Designing a minibinder against the Head Tail Connector Protein

The site on the Head Tail Connector Protein is a helical surface where nonpolar side chains lie right beside charged ones. The chemical problem is how to cover the oily parts without stripping water from neighboring charges and leaving them with no partner.

The target sequence is: MQDLKISSTFFEEIKNDCGVTWDNEKTNTRINGIVSNAIDEFQEWFGKDVDVEHYGNIRKMFMAYVRYHYYDHGEDFKKNYASDIMNERMKYEVTEYEKSKQANVS

The starting binder, 79 residues long, is: MTFSEKVLELARETFGDTKLSEAMAKSAKEYEELNPDGKVTMEQLQEAFQQVVEEMGVTSLDVMMRMYKVFVEAFKALN

Here is the predicted structure of the unmutated complex.
Amino acid sequence: MQDLKISSTFFEEIKNDCGVTWDNEKTNTRINGIVSNAIDEFQEWFGKDVDVEHYGNIRKMFMAYVRYHYYDHGEDFKKNYASDIMNERMKYEVTEYEKSKQANVS
Amino acid sequence: MTFSEKVLELARETFGDTKLSEAMAKSAKEYEELNPDGKVTMEQLQEAFQQVVEEMGVTSLDVMMRMYKVFVEAFKALN
Repeated sequence: MQDLKISSTFFEEIKNDCGVTWDNEKTNTRINGIVSNAIDEFQEWFGKDVDVEHYGNIRKMFMAYVRYHYYDHGEDFKKNYASDIMNERMKYEVTEYEKSKQANVS
Repeated sequence: MTFSEKVLELARETFGDTKLSEAMAKSAKEYEELNPDGKVTMEQLQEAFQQVVEEMGVTSLDVMMRMYKVFVEAFKALN
């Protein structure tokens, strides 16, 4: 029984993005292991409630993260996406601050 | 205290008196000078961060995380 951390639809999209058009237990297990590690790392960067499936920049980065690791280029992901990661973190923090500031305005 | 002065203060606390802390303050000053009120926008905050990453050749995610926290804290202090 396969224990997916994401929707099966999103998992199949990730497989397709990796060029995997076949259904192989070893390949699925490998990709699911990468997905599980990716979720842990994205939660570290963006918080435990991060939604990696929501259409947007985080979803795009999540798919790229998995693809990079699938092809054994995972060390290159952070180089290529480091500023995008930080910009999304900055956007979140500034947005939360601005919401907090607006809530305090009478 | 200006945004760039706060960036320099926090960057020195984080990285010491280094080329990195000076570059962060310089970038912050360039963007704050574009605004009549001296306040940077979120877009300018992101541009200043990216400019320093490119100029200093920062590749470490840990260093980038510390850099972004400096910029965000300085932004909060002035807005």

Every structure and outcome here is a computed prediction, with no assay behind it. The binder meets the target mainly through its helices 3 and 4. All substitutions are in the binder, and each mutant is made from and compared with the parent sequence, meaning the best design up to that point.

1. Q46L+V72A is about as good a predicted binder as the start. On helix 3, Q46 hydrogen bonds to the backbone of target N87, whereas leucine cannot and lies against target M90 and V94 instead. On helix 4, the short A72 loses valine's contacts with target M90 and E93. The binder shifts, and the gains and losses may simply cancel. Neither substitution is kept.

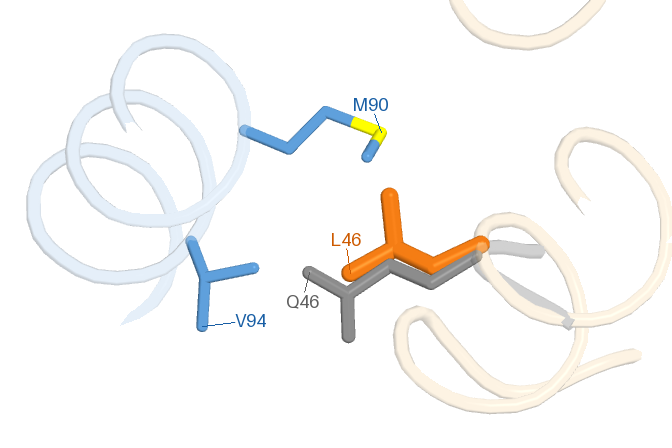
Q46L near target M90 and V94, with the old binder laid onto the new pose; the old side chain is gray, the new one orange and target residues blue. Each close-up shows one of several predicted models, with close polar atoms joined by dashes; the text counts only contacts that most of the models share.

2. M42F gives a far better predicted binder. The helix 3 methionine touches target K91 and V94, while phenylalanine rests against target E93, V94 and Y97. A flat, rigid ring plausibly suits the valine and tyrosine there better than a flexible chain does. The binder also resettles, with Q46 leaving target N87 for M90 and L61 reaching target I85. This mutant becomes the parent sequence.

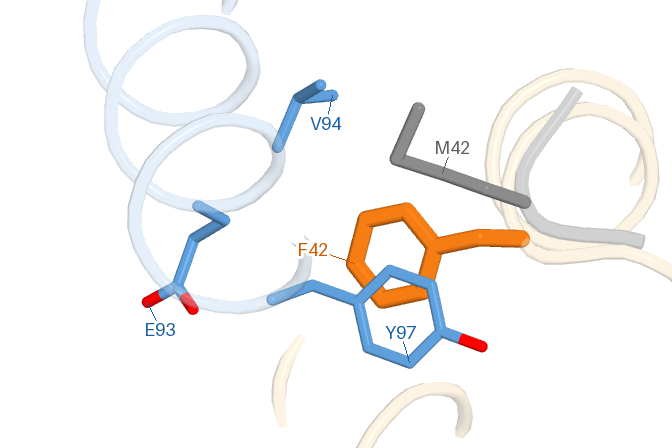
M42F with target E93, V94 and Y97, the old binder superimposed on the new pose.

3. T18S+Y31K+Q46N is a better predicted binder, and all three substitutions carry forward. Positions 18, in a loop, and 31, on helix 2, have no consistent contact with the target before or after. N46 keeps glutamine's contact with target M90 using a shorter amide side chain, and binder Y68 picks up a contact with target R89. These small differences do not reveal which substitution helps.

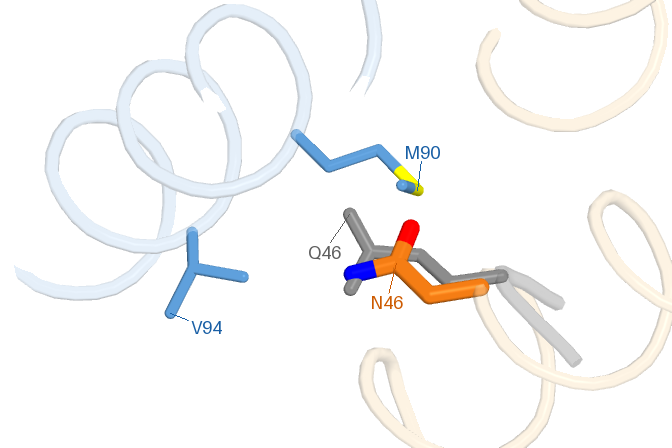
Q46N beside target M90 and V94.

4. With F42Y+F49I+Y68F, the design is a far poorer predicted binder. In the parent sequence, F42 meets target E93, V94 and Y97, F49 on helix 3 covers target M86 and M90, and Y68 on helix 4 spans target M86, R89, M90 and E93. The mutant adds a hydroxyl to the first ring, removes the second ring and takes the hydroxyl from the third. It cannot be placed reliably on the target, so its new contacts are unknown.

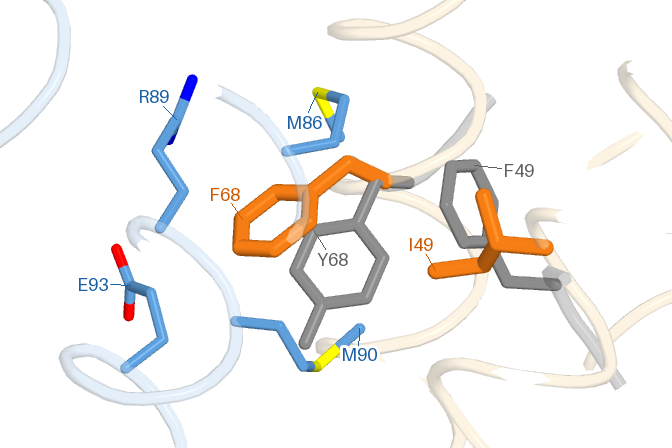
Y68F and F49I with target M86, R89, M90 and E93.

5. L61S+M64Y+Y68V makes a much poorer predicted binder, with no trustworthy bound arrangement. All three positions are on helix 4, where L61 nestles among target W45, K78, A82, I85 and M86, and M64 touches target A82 and M86. Serine and valine offer less nonpolar surface than the residues they replace, and tyrosine may be too bulky at 64, but these effects cannot be separated.

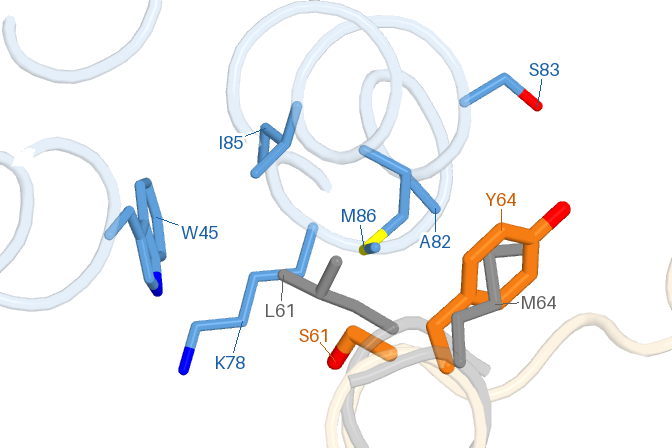
L61S and M64Y, laid onto the earlier design's pose, with target W45, K78, A82, S83, I85 and M86.

6. F42Q alone is a far poorer predicted binder. The ring that lies against target E93, V94 and Y97 becomes a flexible polar amide, and no convincing complex emerges. Since nothing else changes, the loss belongs to position 42, probably because this patch favors a broad nonpolar partner.

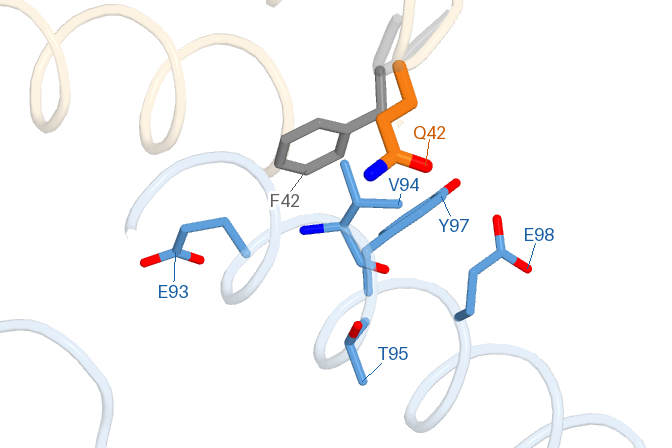
F42Q, placed on the earlier design's pose, with target E93, V94, T95, Y97 and E98.

7. M65L+Y68S+K76R comes out as a much poorer predicted binder, and its placement is uncertain. On helix 4 of the parent sequence, M65 contacts target W45, M86 and R89, while K76 only grazes target E93. Serine is too small to cover the surface under Y68, which makes it a reasonable suspect, though the branched leucine or the larger arginine could also contribute.

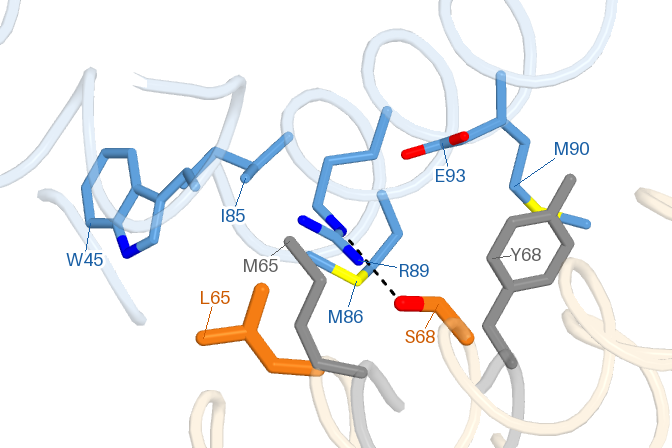
M65L and Y68S with target W45, I85, M86, R89, M90 and E93.

8. F42N is a far poorer predicted binder. Asparagine still touches target V94 and forms a hydrogen bond to the backbone of target K91, but it gives up the ring's contacts with target E93 and Y97. The binder moves, and L61 comes away from target W45 and K78. The new hydrogen bond apparently does not repay the lost packing, perhaps because an amide already bonds well to water.

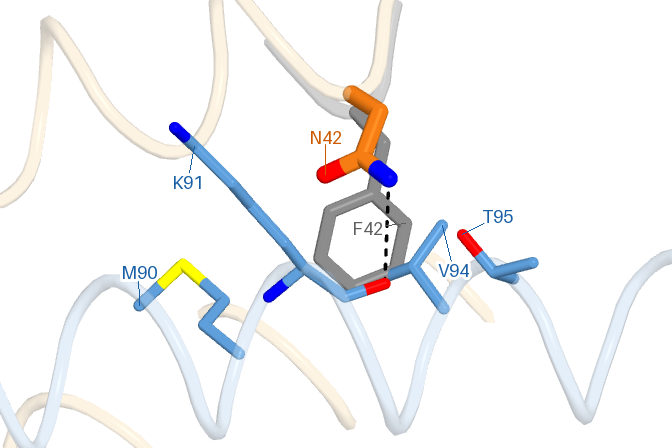
F42N with target M90, K91, V94 and T95, the old binder overlaid on the new pose.

9. Y68R on its own yields a much poorer predicted binder. Arginine stays in touch with target M86 and M90 and makes a salt bridge to target E93, but loses tyrosine's contact with target R89. The likely costs are a poorer fit against the methionines, which often pair with aromatic rings, and a positive charge brought near R89. A salt bridge has to be weighed against what it displaces.

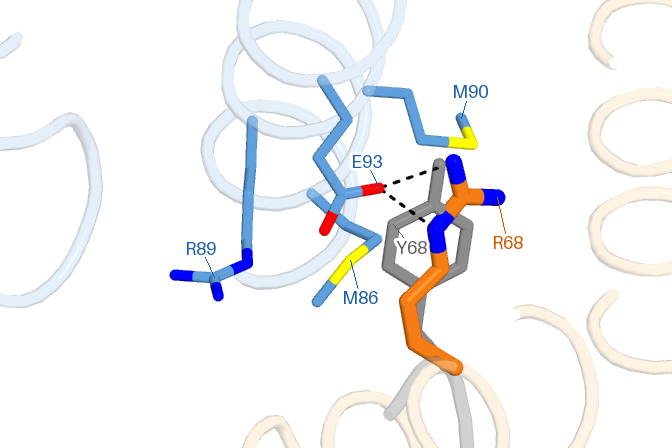
Y68R among target M86, R89, M90 and E93.

10. F42V+F49V+F75L is a far poorer predicted binder and has no well-defined position on the target. Besides F42 and F49 on helix 3, it replaces F75 on helix 4, which leans on target Y97. All the replacements are hydrophobic but smaller, suggesting that size and shape matter at one or more of these positions.

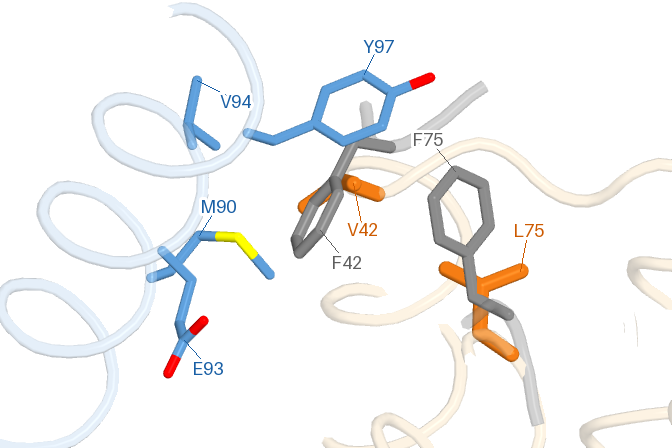
F42V and F75L with target M90, E93, V94 and Y97.

11. F42V+M65S+Y68L gives a poorer predicted binder. V42 touches target K91 and V94 but misses E93 and Y97. S65 trades methionine's packing for a hydrogen bond to target R89, and L68 keeps target M86, R89 and M90 while losing E93. The binder shifts, and N46 and Q50 gain hydrogen bonds to target N87 and S83, respectively. These polar contacts seem insufficient to offset the reduced packing.

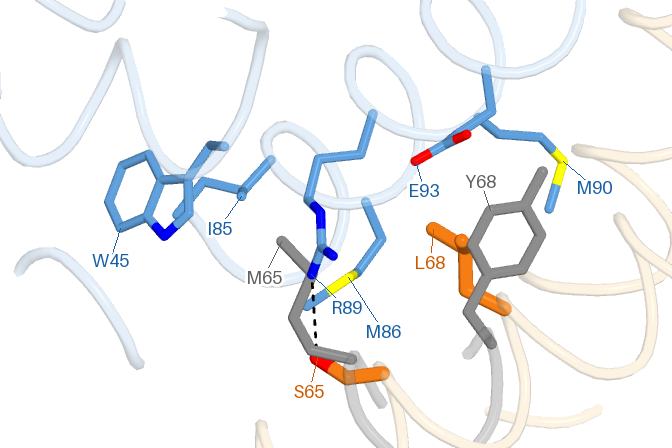
Y68L and M65S with target W45, I85, M86, R89, M90 and E93.

12. For F49V+T59V+L61I, the result is a much poorer predicted binder with no dependable bound structure. Loop residue T59 only brushes target A82, so suspicion falls more on F49, over target M86 and M90, and L61, in the patch around target W45 and I85. Valine lacks the ring's reach, and isoleucine branches closer to the backbone than leucine, so either could spoil the fit.

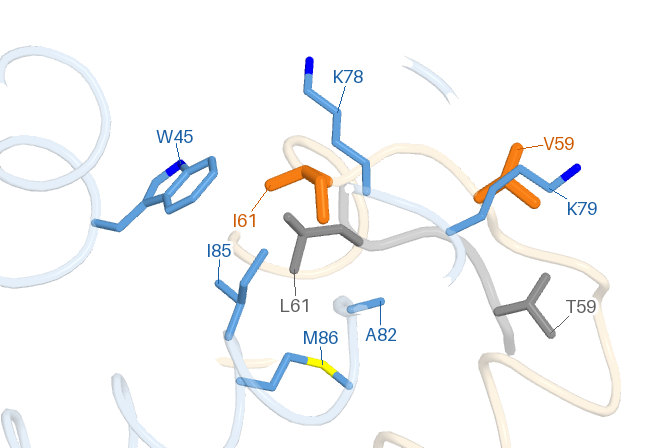
L61I and T59V with target W45, K78, K79, A82, I85 and M86.

13. L45A+K69D is a better predicted binder and becomes the parent sequence. Binder position 45, on helix 3, makes no lasting target contact as either leucine or alanine in this comparison. K69 on helix 4 has none either, but aspartate there forms a salt bridge with target R89. Replacing a like charge with an opposite one, at no cost in interface packing, is the likelier explanation, although L45A may share the credit.

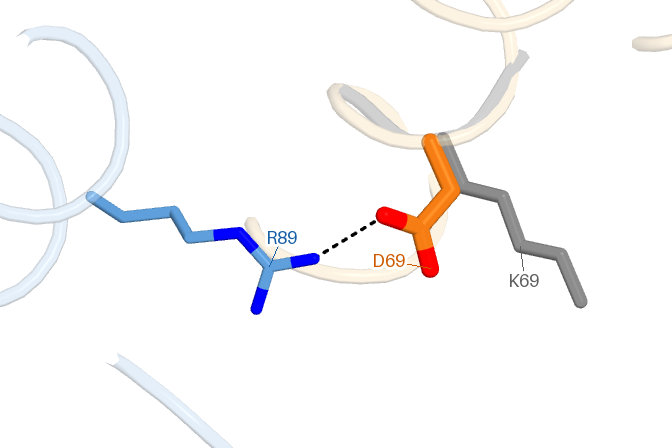
K69D and target R89.

14. F42W+Q50E+K76E produces a far poorer predicted binder. Tryptophan touches the same target residues as phenylalanine, E93, V94 and Y97, and E50 on helix 3 keeps glutamine's contact with target M90. The clearest change is at 76, where the parent sequence's lysine pairs with target E93 and rests on target Y97. Glutamate instead sets a negative charge beside E93. Repulsion probably contributes, though the other substitutions may hurt too.

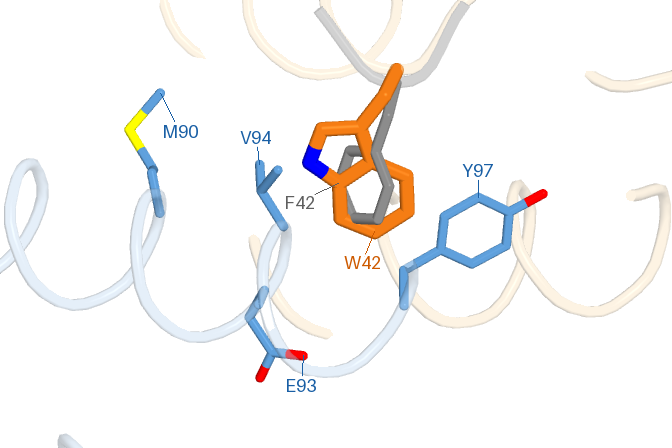
F42W with target M90, E93, V94 and Y97.

15. F42Y+Q50Y is a much poorer predicted binder. Y42 retains the contacts with target E93, V94 and Y97, while Y50 still touches target M90 and adds a hydrogen bond to target N87. The contacts do not explain the loss. Both mutants containing F42Y fare badly, but neither tests it alone.

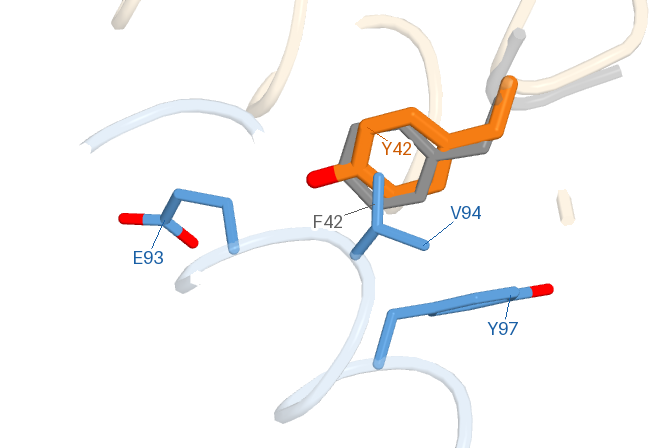
F42Y next to target E93, V94 and Y97.

16. F49N+F75Y leaves a far poorer predicted binder, for which no reliable complex is found. Asparagine puts a small polar group where F49 covers target M86 and M90, and tyrosine adds a hydroxyl to the ring that meets target Y97. Uncovering the methionines is a plausible cause, since every mutant that replaces F49 does far worse, although each carries other substitutions as well.

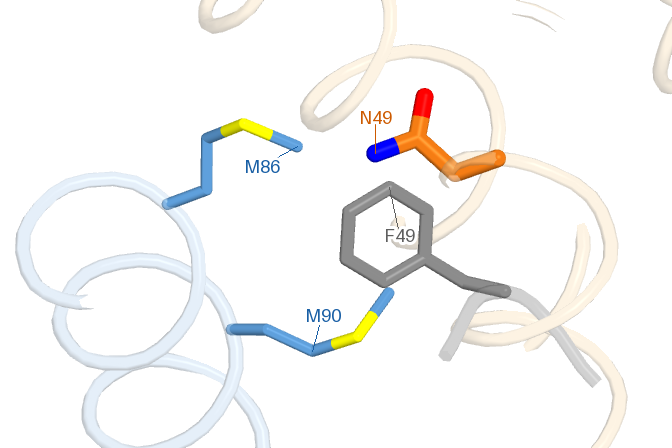
F49N with target M86 and M90.

The best design overall is mutant 13, which carries T18S+Y31K+M42F+L45A+Q46N+K69D. It is a far better predicted binder than the start, and its interface is modelled with confidence.

Its sequence is: MTFSEKVLELARETFGDSKLSEAMAKSAKEKEELNPDGKVTFEQANEAFQQVVEEMGVTSLDVMMRMYDVFVEAFKALN

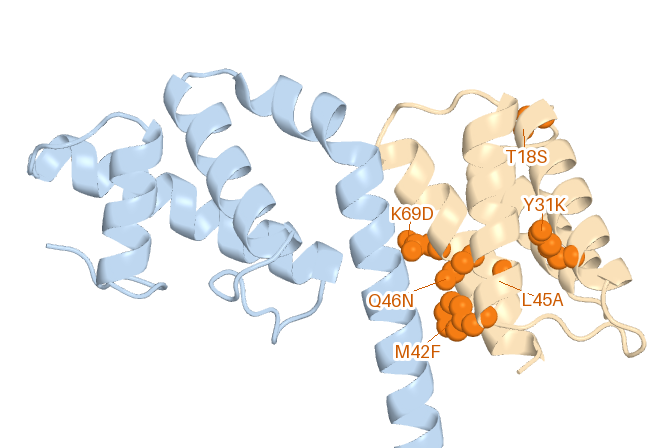
The whole final complex, with the target pale blue, the binder pale orange and the side chains that differ from the start as orange spheres.

Against this target, the predictions favor a closely fitted nonpolar face with complementary charges beside it. The firmest evidence is for binder F42, against target V94 and Y97, and binder Y68, across target M86, R89, M90 and E93, because single substitutions test both. Combined substitutions give more tentative support to F49 over the target methionines, F75 against target Y97, and the aliphatic L61, M64 and M65 around target W45, A82 and M86. Alongside this face, the favored pattern is an acid at binder position 69 for target R89, a lysine at 76 for target E93, and neutral amides at 46 and 50 next to target M90.

The changes to avoid are shrinking the large nonpolar side chains, trading their packing for a hydrogen bond or salt bridge, and placing an acid beside target E93. Even swapping one aromatic ring for another deserves caution, since no mutant with tyrosine or tryptophan at binder position 42 matches its parent sequence in predicted binding.